# Substitutions in a minibinder against a Crp/Fnr regulator

The target was a Crp/Fnr family transcriptional regulator from Thermoanaerobacter.

Target sequence: MIDDGLIHEIRNKFPFIKNLKDKNKLDNFMKIIKIIKLENEEKLLEEGDYCTDIVFVINGVVRVYKLSPEGKEITLYRLYDGETCVLNVASIMSNTPYPATAEAEQEVLVGLIPVSFYNDLFFTEPSFQQFIFNTVSTRFQEVILLIDEIVFKNVNLRLAKFILKKSAENGQKGSLEITHEKIAGELGTAREVISRILKDFEKENIVTLLRGKIIIKNEEKLKRIAEM

Starting binder sequence: SIVREYFDEIWKMIQDFVKKYPQGSGMFDPLVKEFKETLEKYKKASGPEVNVYRYELFKVPGQIFMKLYDLVDILVENGYGDIVLNQ

Folding the sequences together gives this model.
């Protein structure tokens, strides 16, 4: 089923295979693994699927994304050679539907192993446990950074809207008397986040910062941020 | 062990996240507590129990990932949709 060239490639791409303590499991892994080829934009996993196999990317790129209500794709992460999908693993371990879409970018070669064999490796092989843990740890760091990026962009937009709205309400021509602490309370974020964003706005000549006061220097730039 | 060090690393990332987002992190509290308790049991475990707690330690991060990506979905909806500040 699998030729020697492909066996060699799989062993190189997944170093944990070399370190399996039980040699029979190495042989069984190569017998059990199913190889599939995906073309560009073919879907490997779809939202709502109940996963029966753990997927491994042998060659190529798989993009994992969610759809927004507006139909926009939000890329969560990409899988490259030698990687497995943390959401695929999570769905199997929690017995819950796959929460995203996994789609090939160009031609992709994927290995599939049954959940039962995955569980056997996980319970008995430290090298496999380490491989899964490295996958989990990397993705944990990445999703935290993604959340930070989204929150920062959202606060920028909300701060710009807040400044425009409040300056207009007082009839004050392009200024607002308020502390950074008070803004942070109004927007439900930390004062340090507000201060950092306001400094960025000042560096870009969007505002001038004075003690307890914000002067709008470029209302058009501020409106563009507010409309993003 | 190396595995233990990796679980301590995940625990630190969870703690840093909760510290950074205290008002929004309450949705994770039951899972964070479960992870901490399981990690302590893993550190004390010996013999066959080691593998049981190791499996549980991987299961809880999976559940946390699901909730983190649900939060991403919510945040993106608010970040790309019509967000009306202080209406």

All structures and outcomes described here were computed by a prediction model, not measured, and real binding may differ.

## The rim of the interface

The first mutant carried D73N, in the binder's third helix, where the aspartate had rested against target K66. Predicted binding was unchanged, and the starting design remained the parent, the best design so far and the basis of the next mutant. The asparagine also lay against K66, which suggested that the negative charge contributed little.

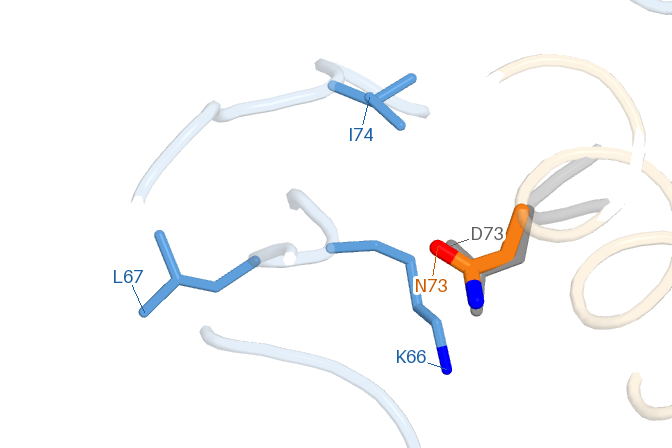
D73N beside target K66, L67 and I74, with the old side chain in gray, the new one in orange and target residues in blue. These views use one predicted model apiece and draw its polar contacts as dashes; the description keeps to bonds found in a majority of the models.

Y6V+M66L replaced a first-helix tyrosine that touched target Q130 and F133, and a third-helix methionine that touched target A90, S91 and P99. The pair came out level with the parent and was not kept. Valine retained F133 and leucine retained A90 and P99, while binder V3 and F58 picked up contacts nearby, perhaps offsetting the losses.

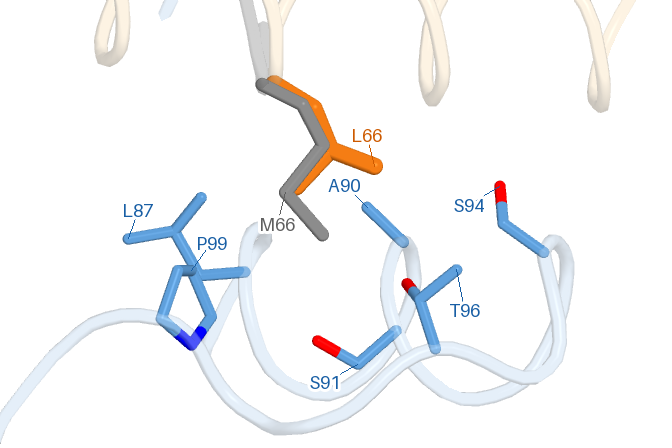
M66L among target L87, A90, S91, S94, T96 and P99.

L85I altered a fourth-helix leucine that had no lasting contact with the target. The model found this mutant about as likely to bind as the parent, and leucine stayed. Isoleucine reached target I74, T75 and L146, but the added contacts brought no evident benefit.

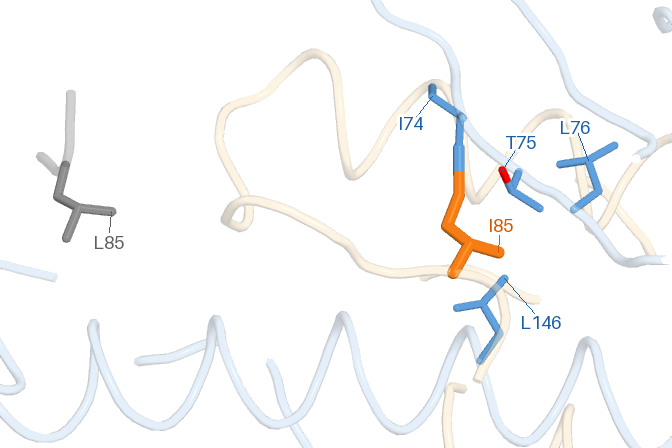
L85I near target I74, T75, L76 and L146, with the parent laid onto the mutant's pose.

In the first helix, M13R exchanged a methionine that lay against target F140 and Q141. The prediction hardly moved, and the parent was retained. Arginine met the same two residues, probably because its long hydrocarbon stem could stand in for methionine while its charge stayed near water.

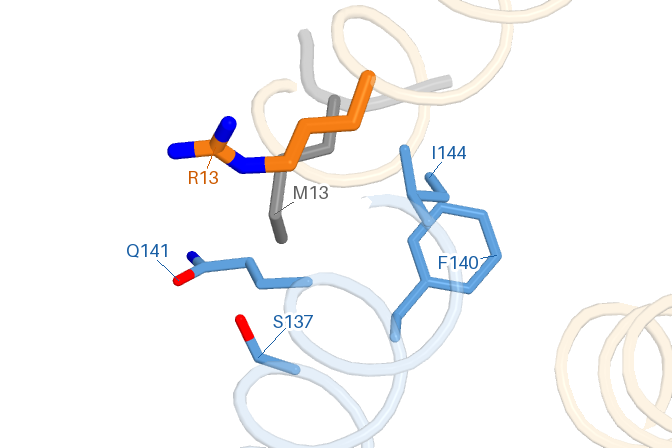
M13R beside target S137, F140, Q141 and I144.

## Along the target helix bearing F133 and F140

L68K changed a third-helix leucine that sat against target F140, V143, I144 and I147. Predicted binding was greatly reduced, and the substitution was discarded. The model could no longer place the binder reliably, so no new contacts could be read. The likely cause was the cost of burying a charge among nonpolar side chains that offered it no partner.

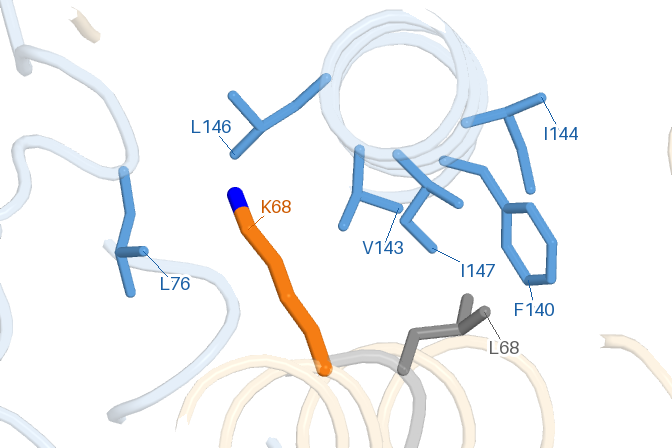
L68K laid onto the parent's pose, with target L76, F140, V143, I144, L146 and I147.

Y6I returned to the binder tyrosine that touched target Q130 and F133. This mutant finished neither ahead nor behind and was set aside. Like valine before it, isoleucine kept only F133, suggesting that this parent needed neither the ring nor the hydroxyl at position 6.

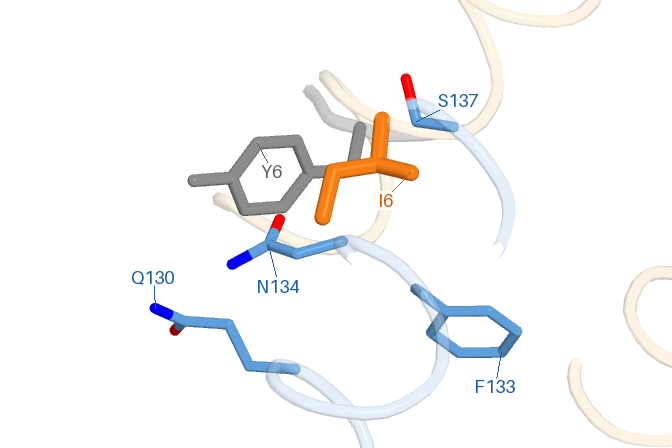
Y6I beside target Q130, F133, N134 and S137.

L68V was another substitution of the leucine facing target F140, V143, I144 and I147. Predicted binding stayed about the same, and leucine was kept. The shorter valine reached only V143 and I147, and binder F17 and V72 lost touch with I147. Set beside the lysine mutant, this implied that nonpolar character mattered more here than exact size.

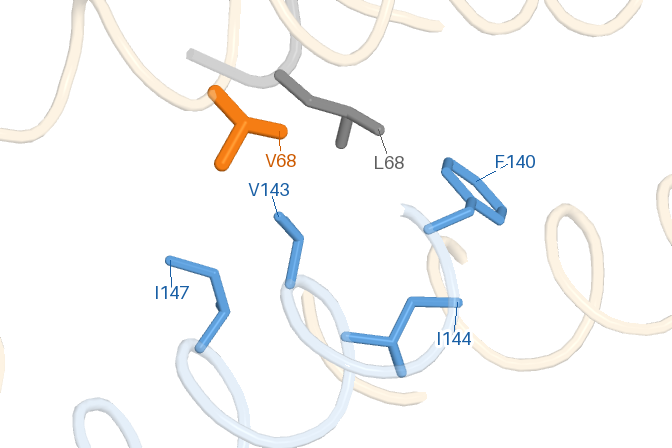
L68V facing target F140, V143, I144 and I147.

One helical turn away, F65L replaced a ring surrounded by target V86, V136, R139, F140 and V143. The mutant came out far ahead in the prediction and became the parent. Leucine kept all these neighbors except V143. Elsewhere, binder K59 gained target S94, while binder L68 lost target I144 and binder E77 lost target P69. The contacts alone did not explain so large a gain, but a rigid ring may have crowded a hollow that the smaller leucine fitted comfortably.

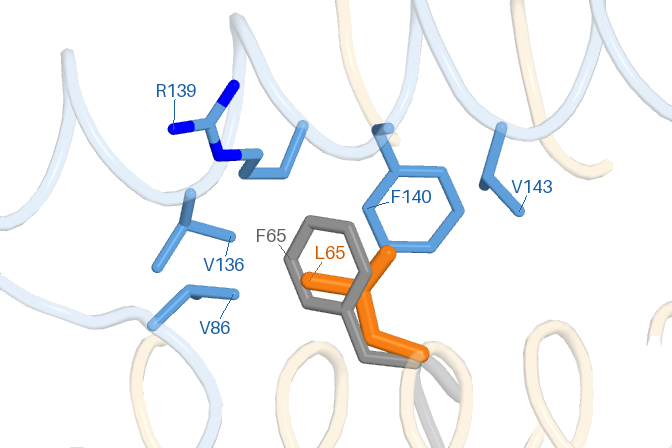
F65L among target V86, V136, R139, F140 and V143.

## The fourth helix and the patch around target I144

In the new parent, binder L85 only grazed target I74 and T75, and the next mutant carried L85S. Predicted binding was unaffected, and serine was not adopted. It made no persistent contact with the target, so the leucine's light touch had apparently been dispensable.

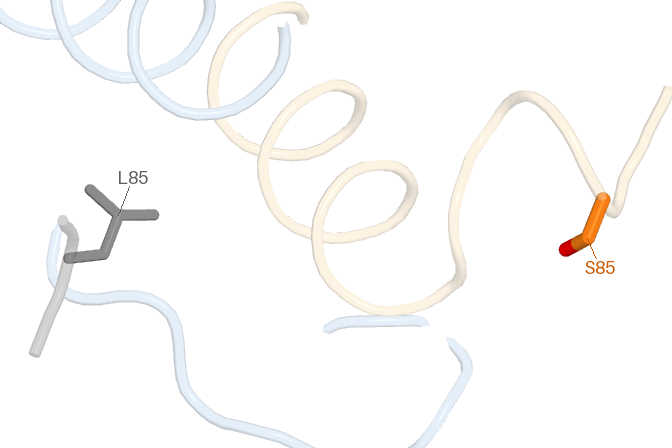
L85S with the parent laid onto the mutant's pose and no target residue close enough to be drawn.

F17Y+I64V altered a first-helix phenylalanine lying on target I144 and I147 and a third-helix isoleucine lying on target F140. The mutant was expected to be a much weaker binder and was dropped. Both new residues kept those partners, but binder Y21, Y55 and K59 parted from target I147, F122 and S94, respectively. A hydroxyl may have been unwelcome on the nonpolar patch, or the smaller valine may have loosened the packing. Neither substitution was tried alone, so the loss could not be assigned.

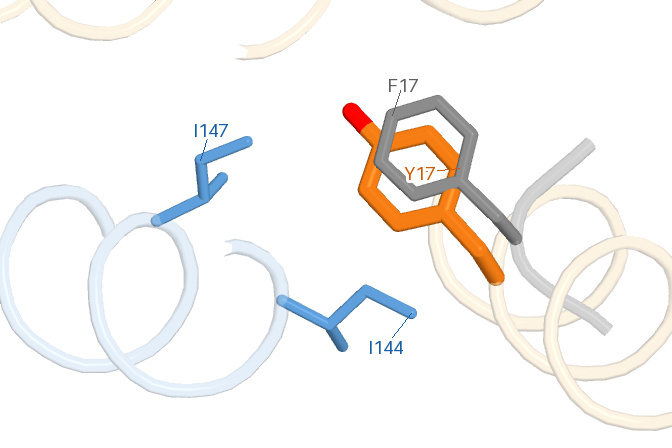
F17Y against target I144 and I147.

L85W put tryptophan in place of the leucine that brushed target I74 and T75. By the model, it was no more or less likely to bind, and the parent stood. The large ring found no stable contact. With isoleucine, serine and tryptophan all neutral, position 85 seemed to lie outside the working interface.

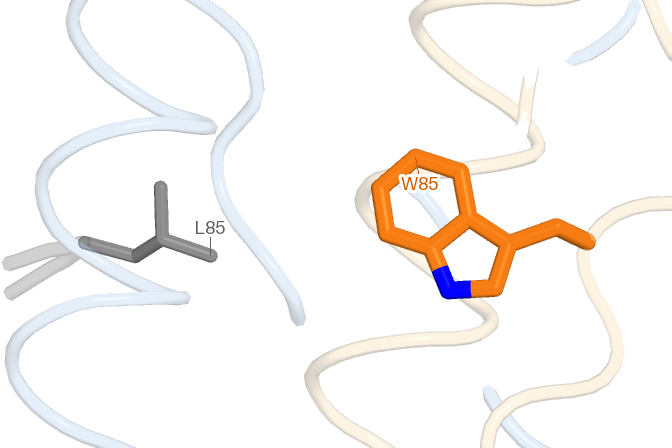
L85W with the parent laid onto the mutant's pose and no target residue within drawing distance.

## The start of the first helix

F7I replaced a binder phenylalanine whose only partner was target F133. Predicted binding improved, and F7I joined F65L in the parent. Isoleucine still touched F133, and binder I2 now reached target Q130 while binder V3 reached Q129 and Q130. Binder Y6 gave up Q130, and binder K59 gave up target S94. Removing the ring plausibly let the start of the helix settle closer to the target.

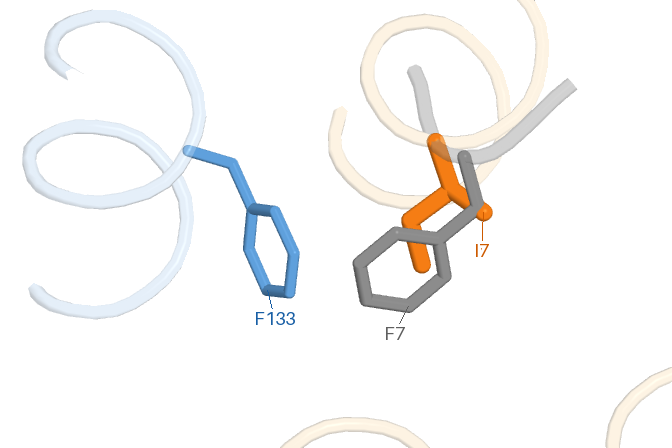
F7I against target F133.

I2L changed the isoleucine that had just come to rest on target Q130. The outcome matched the parent's, so isoleucine remained. Leucine made the same contact, as might be expected at a helix end with room for either branching pattern.

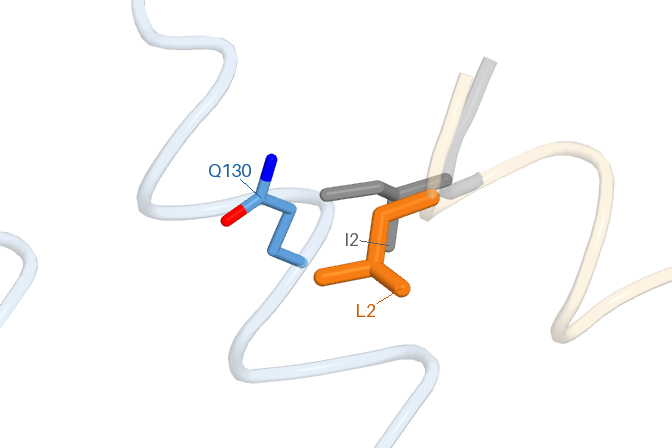
I2L beside target Q130.

I10L made the same exchange at a residue that now touched target V136, S137 and F140. Predicted binding was unchanged, and the substitution was not carried forward. Leucine held these partners and added F133, so the two aliphatic shapes appeared to cover this surface about equally well.

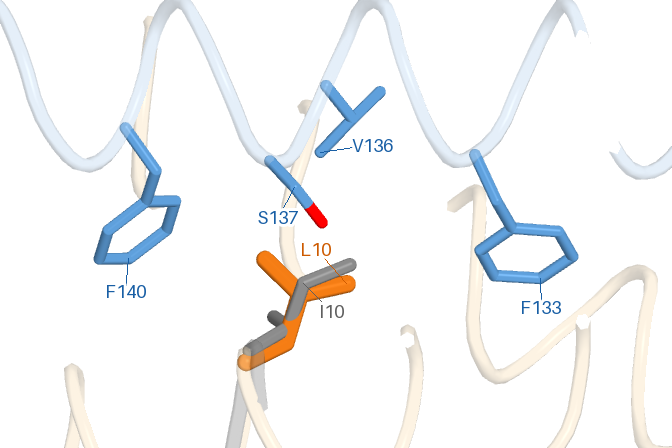
I10L facing target F133, V136, S137 and F140.

V3Y replaced the valine lying against target Q129, Q130 and F133. This mutant fell behind in the prediction, and valine was kept. Tyrosine touched Q129 and F133 but not Q130, and farther along the helix binder Y6, I10 and M13 lost target N134, V136 and S137, respectively. Losses on successive turns suggested that the bulky ring had levered the helix away.

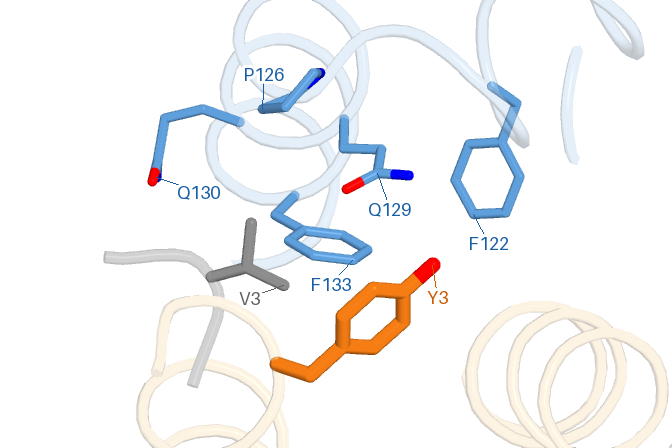
V3Y among target F122, P126, Q129, Q130 and F133.

## Toward the two ends of the third helix

E77K reversed the charge of a glutamate that touched target S68 and P69. The model rated it about equal to the parent, which stayed in place. Lysine kept only S68. Neither side chain had a charged partner on the target, which probably explained the indifference.

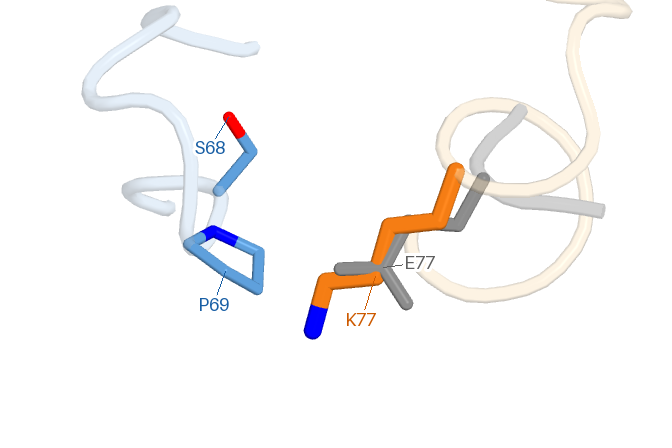
E77K beside target S68 and P69.

F58V+D73K replaced a phenylalanine set among target V89, M93, I132, F133 and V136, together with the aspartate next to target K66. The mutant was expected to be a stronger binder, and both substitutions were kept. Valine retained M93, I132 and F133, lost V89 and V136, and gained F122. Lysine lay along target K66 and I74, presumably through its hydrocarbon stem, since the two lysines bore like charges. Trading a ring for a smaller aliphatic group echoed F65L and F7I, but no mutant isolated either substitution, so the credit belonged to the pair.

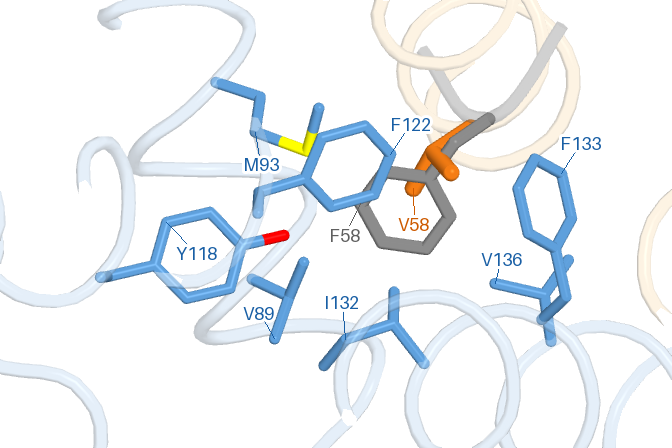
F58V among target V89, M93, Y118, F122, I132, F133 and V136.

## The interface as a whole

The best design overall carried F7I+F58V+F65L+D73K. It came out far ahead of the starting design in the prediction, and its interface was modelled with confidence.

Final binder sequence: SIVREYIDEIWKMIQDFVKKYPQGSGMFDPLVKEFKETLEKYKKASGPEVNVYRYELVKVPGQILMKLYDLVKILVENGYGDIVLNQ

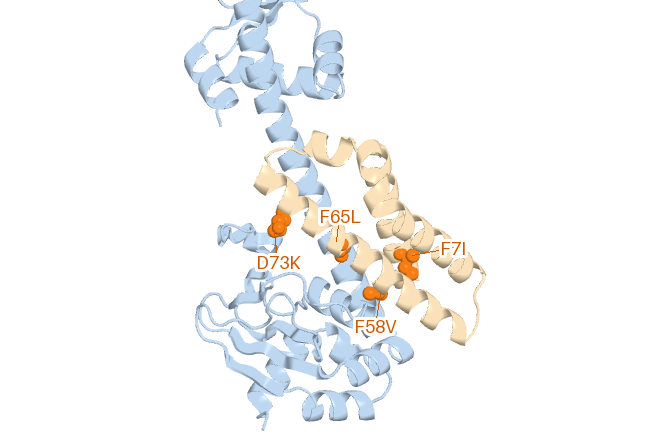
The final complex, with the target in pale blue, the binder in pale orange and the side chains that differ from the start as orange spheres.

The predictions favored a binder that laid two helices against the target's nonpolar stripe of F133, V136, F140, V143, I144 and I147. Binder positions 3, 7, 10, 13 and 17 covered it from the first helix, and 58, 64, 65 and 68 from the third. Polar contacts bordered this core, including salt bridges from binder K20 to target D148 and from binder D70 to target K66, although no mutant replaced those residues.

Within the core, the model preferred compact aliphatic side chains: leucine over phenylalanine at 65 most clearly, isoleucine over phenylalanine at 7, and valine over tyrosine at 3. Valine at 58 was favored in company with lysine at 73. Position 68 accepted leucine or valine and position 10 isoleucine or leucine, while positions 2, 6, 13, 77 and 85 tolerated everything tried. The predictions argued against a buried charge at 68, against those aromatic rings at 3, 7 and 65, and against combining tyrosine at 17 with valine at 64.